# Fitting a nanobody to a saposin-like protein

This site mixes two kinds of chemistry. Leucines and a phenylalanine offer greasy surface, while nearby acidic and polar side chains need water or hydrogen-bond partners. A binder has to cover the first without stranding the second. The target is a saposin B-type domain-containing protein from *Diabrotica balteata*, possibly one domain of it, and the binder is a 119-residue nanobody. All structures and binding effects described here are computed, not measured.

Target sequence: MKTTLFLAVLACVGLTVYGQKNDFFCDTCVSFATAIQNFVKEEIPLDQVEKDAQALCDLLPGDLKTFCEKDLLPEVEKIYNAVSSTSPQEICQDLELC

Starting nanobody: QVQLQESGGGLVQSGGSLRLSCAASRNISSFPGVGWYRQAPGNQRELVASITSNGLTFYVDSVKGRFTISRDIAENTVYLQMNSLNPEDTAVYYCKGLLIPGRRLREYWGKGTQVTVSS

Structure prediction before any mutation:
Amino acid sequence: MKTTLFLAVLACVGLTVYGQKNDFFCDTCVSFATAIQNFVKEEIPLDQVEKDAQALCDLLPGDLKTFCEKDLLPEVEKIYNAVSSTSPQEICQDLELC
Amino acid sequence: QVQLQESGGGLVQSGGSLRLSCAASRNISSFPGVGWYRQAPGNQRELVASITSNGLTFYVDSVKGRFTISRDIAENTVYLQMNSLNPEDTAVYYCKGLLIPGRRLREYWGKGTQVTVSS
């Protein structure tokens, strides 16, 4: 009873937050992957992209900055290697952020 | 060398509008991002709005619905349209550009433009 009530409350809050966060998180992921795609087009090597990517997160307010730092920065290498053959939108779908 | 120059600040009455400009000396179509920041006396410089290379815009809550960031690629300029200004918007406004002038992303700041909102 108490556990079911707790899960039901979290699910309702989670659905509202997930829906709103997923929309913004998806858009943020696509912008991030697009910026990395541009780095690859400019022939910036991976190790430099890893150093530079924090600046992309610094342009985001509040929770989006935190999401970028915690969920996107660790994926830089995966995104970097994927953008030559996979669109930013598809990459973010594969990351389950779209 | 990359240069960012803000303009459009000034004195305006509460409820009024201003349009800030951030002109870049290089093509902004490849900028990973541009942000507007502001700093009131005694406060930290804070993000106000930003626009990314794919045109997605972000705003802090205190300015949503009142401020609009945009860009004009042909003029190499990013704008901040500020409507319904109130005295709490009084600050020096700075633009920050993320640019790739070589094989490295770099941050560039303008010198700032003063916005003063009288009651």
């Amino acid at each position: 009873m108490k556990t079911t009530l707790f899960l039901a409350v979290l699910a309702c809050v989670g659905l509202t937050v997930y829906g709103q966060k997923n929309d913004f998180f998806c858009d943020t992921c696509v912008s991030f992957a697009t910026a990395i795609q541009n780095f690859v087009k400019e022939e910036i090597p991976l190790d430099q992209v890893e150093k530079d990517a924090q600046a992309l997160c610094d342009l985001l307010p509040g929770d989006l900055k935190t999401f970028c730092e915690k969920d996107l920065l660790p994926e830089v290498e995966k995104i970097y290697n994927a953008v030559s053959s996979t669109s930013p939108q598809e990459i973010c779908q594969d990351l389950e952020l779209c | 060398q990359v240069q960012l120059q803000e303009s459009g600040g000034g004195l305006v009455q509460s409820g009024g509008s201003l349009r800030l400009s951030c002109a870049a000396s290089r093509n902004i179509s490849s900028f990973p991002g541009v942000g507007w920041y502001r700093q009131a006396p005694g406060n930290q410089r804070e993000l106000v709005a930003s626009i990314t290379s794919n045109g997605l815009t972000f705003y802090v809550d205190s300015v949503k619905g009142r401020f609009t960031i945009s860009r004009d690629i042909a003029e190499n300029t990013v704008y901040l349209q500020m409507n319904s200004l109130n005295p709490e918007d009084t600050a020096v406004y700075y633009c920050k550009g993320l640019l790739i002038p070589g094989r490295r992303l770099r941050e560039y700041w303008g010198k700032g433009t003063q916005v003063t909102v009288s009651s």

Numbering is sequential along each chain and follows no antibody scheme. Residues belong to the binder unless marked as the target's. Each step is compared with the parent sequence, the best design up to that point.

## CDR3, from base to tip

Step 1 makes the replacement K96→G at the base of CDR3, where lysine grazes target D58 and L59. The design ranks far worse, and no reliable pose emerges. Such light contact hardly explains the loss, but glycine may remove support for the loop.

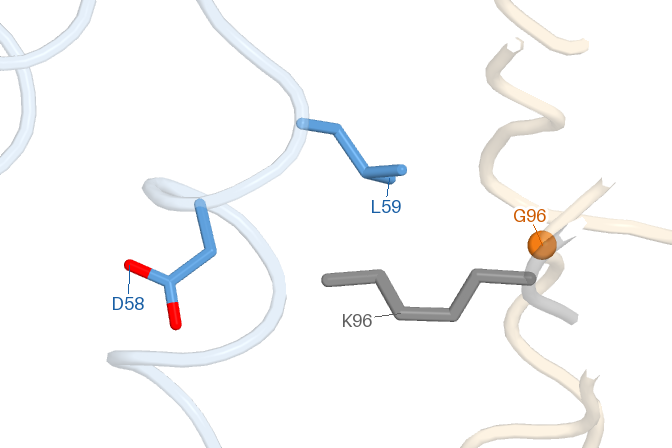
K96→G beside target D58 and L59, with the old side chain gray, the new one orange and the target's residues blue. Here and below, any dashes link polar atoms that lie close in one sampled model; the description keeps to bonds found in a majority of the models.

Step 2 combines R103→I/R104→K/L105→A. R103 forms a salt bridge with target E43, and R104 lies against target Q48. L105 packs against target F39 and D52, and its backbone hydrogen-bonds to the latter. The combination is predicted to impair binding severely. The model cannot place the nanobody confidently, and no single replacement can be blamed.

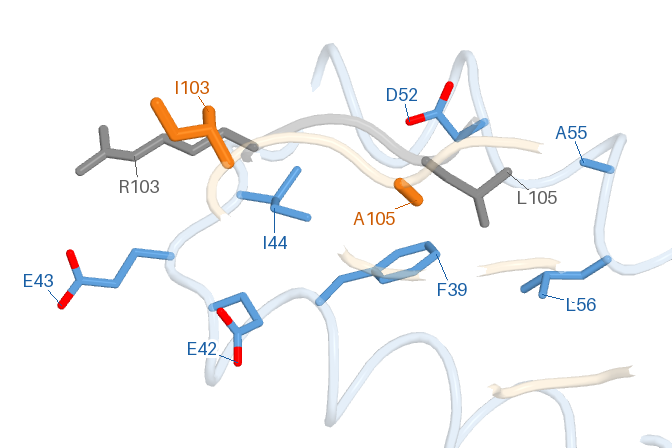
L105→A and R103→I near target F39, E43, I44 and D52.

Step 3 tries P101→L, at a CDR3 position without steady target contact. It ranks better and becomes the parent sequence. Leucine makes no steady contact either, but I100 now reaches target N38, and R103 hydrogen-bonds to the backbone of target E43. Releasing proline's backbone constraint may let these neighbors settle.

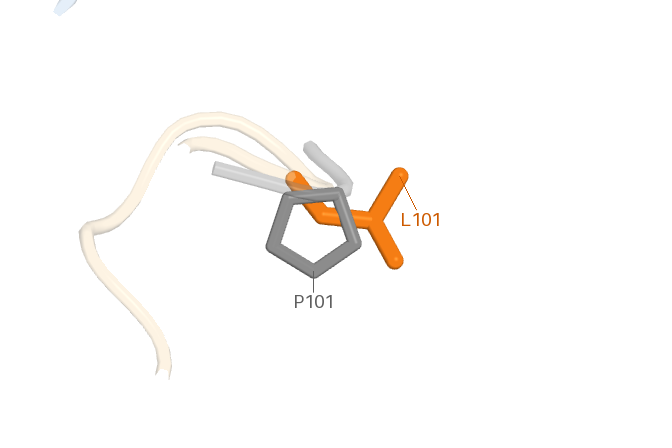
P101→L, with no target residue near enough to draw.

## The loops facing the target's helices

Step 4 makes L56→Q/F58→T/L105→Y. In CDR2, L56 touches target D27, and F58 covers target L60, P61 and L64. L105 meets target F39, D52 and L56. This design ranks much worse and has no dependable pose. Lost nonpolar surface in CDR2 or crowding by tyrosine could be responsible.

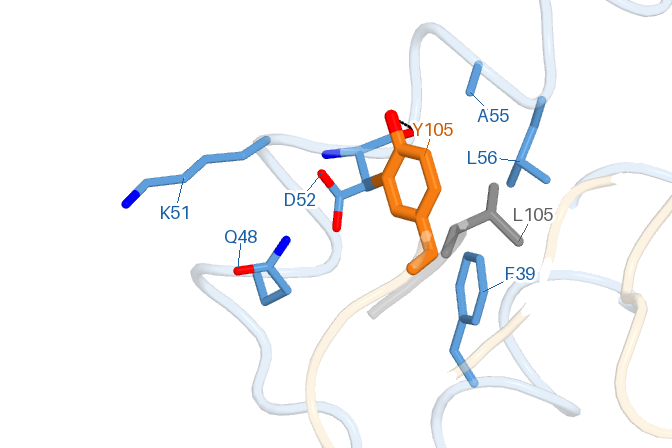
L105→Y among target F39, D52, A55 and L56.

In step 5, G33→V adds a side chain in CDR1, where glycine only brushes target L59. A large impairment of binding is predicted. Valine packs against that leucine, but S50 loses its packing there, T52 loses its hydrogen bond to target S31, and I100 leaves target I44. The added bulk probably pushes the partners out of register.

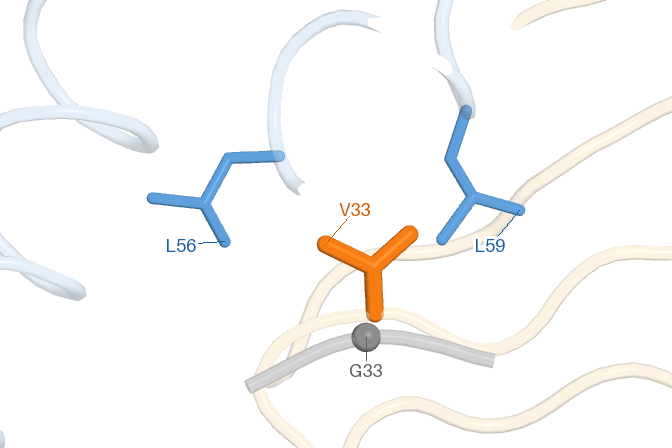
G33→V next to target L56 and L59.

Step 6 pairs N54→D/R104→S. N54 in CDR2 hydrogen-bonds to target S31, while R104 touches target Q48 and now forms a salt bridge with target D52. The pair is predicted to improve binding, and both replacements carry forward. D54 keeps the hydrogen bond and S104 still meets target Q48, but the salt bridge disappears, as does the contact of I100 with target N38. These contacts do not explain the gain.

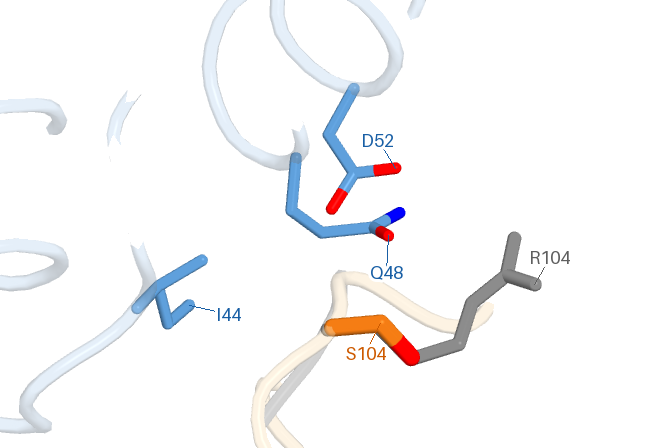
R104→S near target I44, Q48 and D52.

Step 7 introduces T52→F in CDR2, where threonine rests against target S31. The result ranks better and is kept. Phenylalanine retains that contact and extends to target L59 and L60, probably burying greasy surface beyond threonine's reach. Framework Y37 also gains packing against target L59, while S53 hydrogen-bonds to target N38 and I100 touches it again.

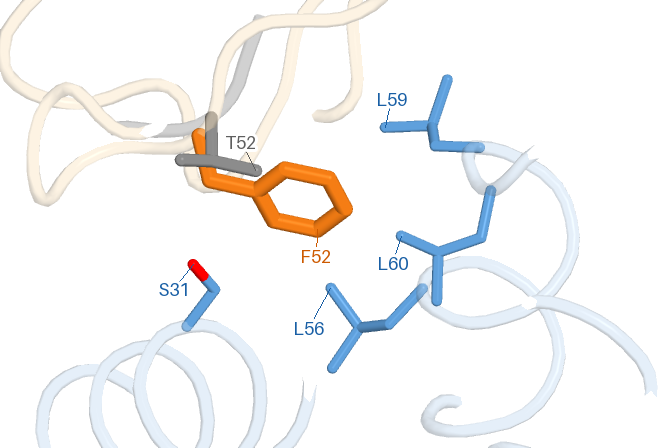
T52→F with target S31, L56, L59 and L60.

## Around target L59 and P61

Step 8 tests K96→M, replacing the lysine that skims target D58 and L59. The ranking is essentially unchanged, so lysine stays. Methionine packs against target L59 and R103 reaches target I44, but Y37 loses its hydrogen bond to the backbone of target D58. Taken with step 1, this suggests that a long side chain matters more here than charge.

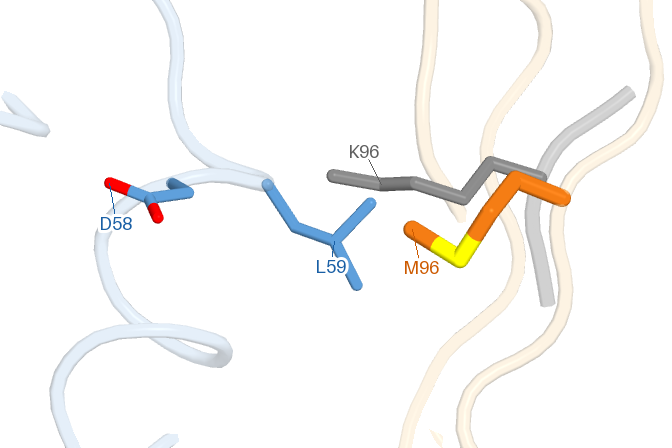
K96→M beside target D58 and L59.

In step 9, S50→G removes a CDR2 serine that packs against target L59 and hydrogen-bonds to its backbone. This is predicted to impair binding. Glycine scarcely reaches the leucine, and Y37 loses its packing there too. The small hydroxyl likely satisfies a backbone group at the edge of the greasy patch.

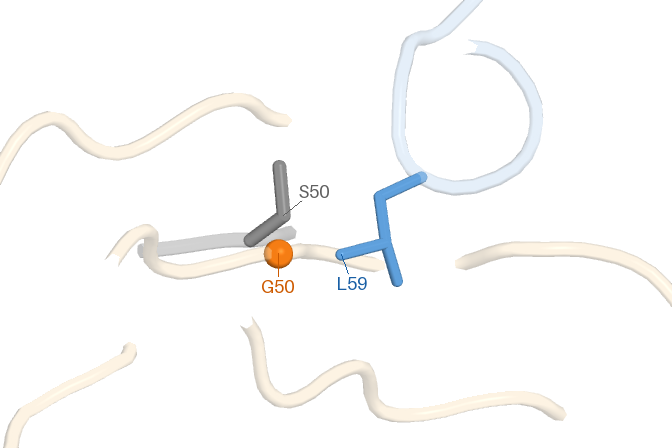
S50→G beside target L59.

Step 10 makes Y59→Q in CDR2, where tyrosine only grazes target P61. Predicted binding hardly moves, and the parent sequence stands. Glutamine's contact is equally faint, as expected for a peripheral position.

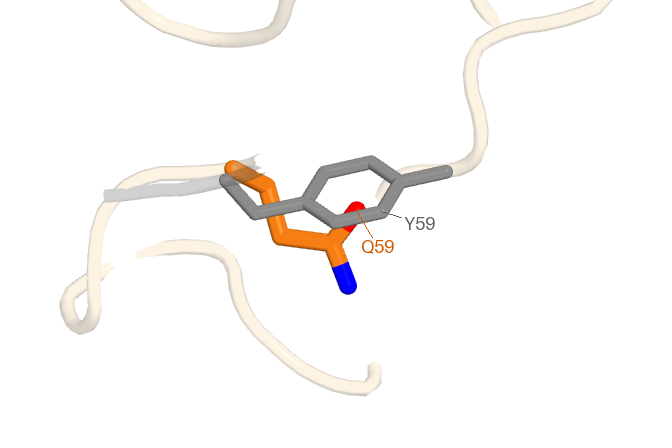
Y59→Q, with no target residue close enough to show.

## Near target F39 and across CDR2

Step 11 combines I100→P/S104→R. I100 contacts target N38, F39, E42 and I44, and S104 touches target Q48. The design ranks about level with the parent sequence and is not adopted. Proline keeps only target F39 and E42, while arginine restores the salt bridge to target D52. The effects may cancel, or both may be small.

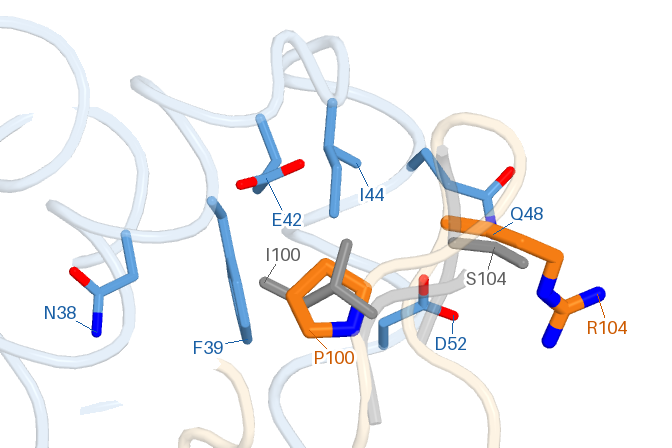
I100→P and S104→R with target N38, F39, E42, I44, Q48 and D52.

Step 12 tries F58→N/I100→P/R103→K. F58 covers target T28, L60, P61 and L64, I100 has the same partners as before, and R103 hydrogen-bonds to the backbone of target E43. No clear change in binding is predicted, so the parent sequence remains. N58 touches only target P61, P100 keeps target F39 and E42, and K103 loses the hydrogen bond. L56 gains target S31, while S53 releases target N38. The aromatic ring at 58 appears dispensable in this setting.

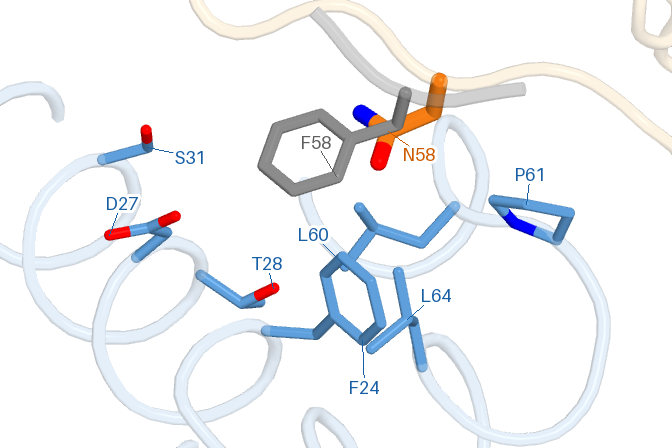
F58→N near target T28, L60, P61 and L64.

Step 13 makes P32→A/F58→N/I100→P. P32 in CDR1 lightly touches target A35, F39 and L56, while F58 and I100 start from the contacts just described. This trio ranks better and carries forward. A32 packs against target F39, and the changes around N58 and P100 repeat those of step 12. Alanine may help CDR1 settle against the target's ring, but this design also retains R103, so the comparison does not isolate it.

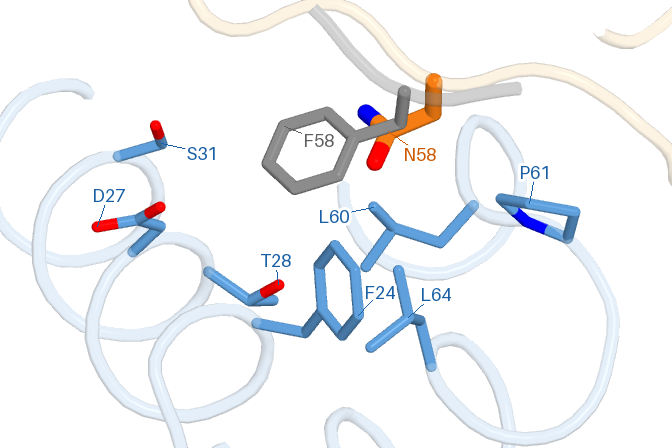
F58→N with target T28, L60, P61 and L64.

## The central helix and the rim

Step 14 places L98→P in CDR3, where leucine lies against target A55, L56 and L59. The design ranks worse. Proline keeps two of these partners but loses target L56, probably because its ring lacks leucine's reach. It may also distort the backbone.

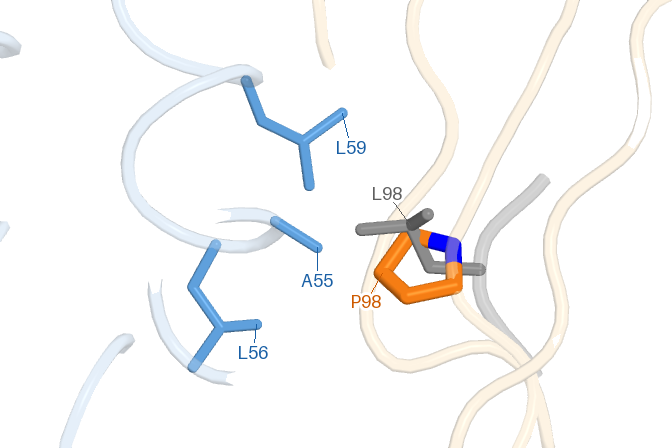
L98→P facing target A55, L56 and L59.

Step 15 tries L56→K at the CDR2 leucine touching target D27 and S31. With predicted binding about the same, leucine stays. Lysine forms a salt bridge with target D27 but gives up target S31, and S53 regains its hydrogen bond to target N38. An exposed charge pair may barely repay the cost of displacing water.

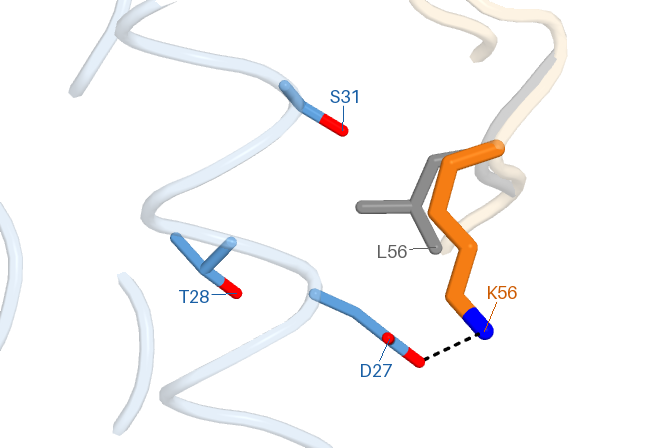
L56→K near target D27, T28 and S31.

In step 16, L105→K replaces the leucine that packs against target F39 and D52 and hydrogen-bonds to the latter through its backbone. The replacement is predicted to impair binding sharply. Lysine finds no steady contact, and CDR3 loses contacts with target E42, E43 and Q48. R106 pairs with target D52 instead, while E107 sits near the like-charged target D58. Leucine probably anchors the loop, which also fits steps 2 and 4, although neither isolates it.

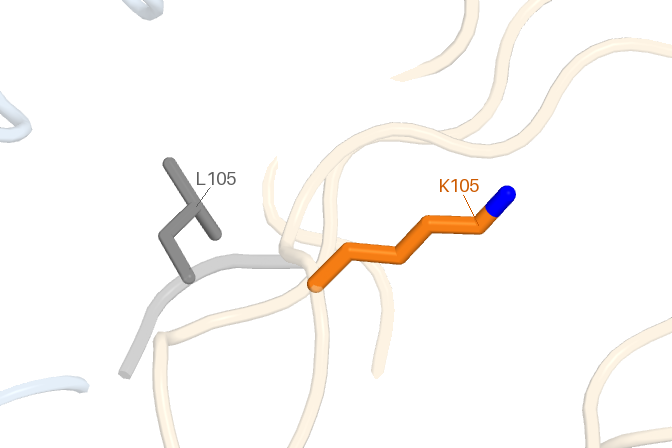
L105→K, with the old binder laid onto the new pose and no target residue near enough to draw.

Step 17 makes S53→Q in CDR2, where serine brushes target T34 and N38. It ranks much the same and is not kept. Glutamine packs against target N38 and hydrogen-bonds to it, perhaps merely replacing a bond to water.

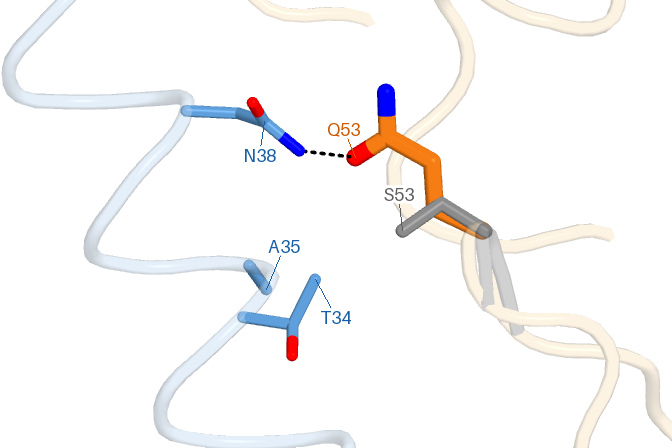
S53→Q beside target T34, A35 and N38.

## What this target wants

The best design comes from step 13 and carries P32→A/T52→F/N54→D/F58→N/I100→P/P101→L/R104→S. It ranks far better than the start, with a confidently predicted interface.

Final nanobody: QVQLQESGGGLVQSGGSLRLSCAASRNISSFAGVGWYRQAPGNQRELVASIFSDGLTNYVDSVKGRFTISRDIAENTVYLQMNSLNPEDTAVYYCKGLLPLGRSLREYWGKGTQVTVSS

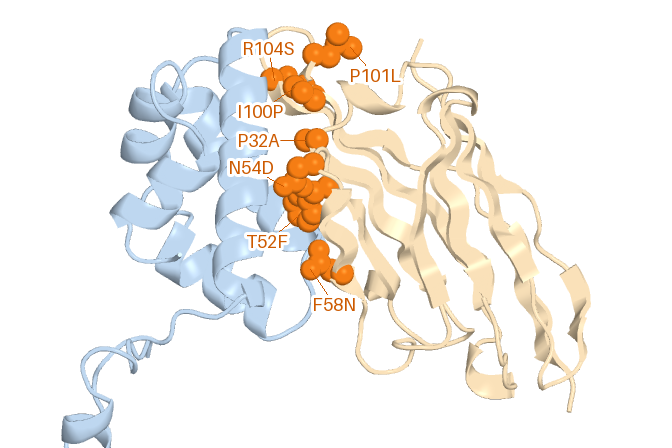
The whole final complex, with the target pale blue, the binder pale orange and side chains that differ from the start as orange spheres.

The predictions favor nonpolar cover for target L56, L59 and L60, supplied by an aromatic ring at 52, leucine at 98, and framework Y37 and L47. Target F39 is met by L105, along with the compact A32 and P100. Polar contacts border this core: the hydroxyls of S50 and Y37 bond to target backbone, D54 to target S31, and R103 to the backbone of target E43.

They also favor glycine at 33, a long side chain at 96 and leucine over proline at 101. The replacements to avoid are those that crowd 33, strip 50 or 96, put proline at 98 or put charge at 105. Extra salt bridges and hydrogen bonds at the rim bring no clear predicted gain, so fitting the greasy core comes first.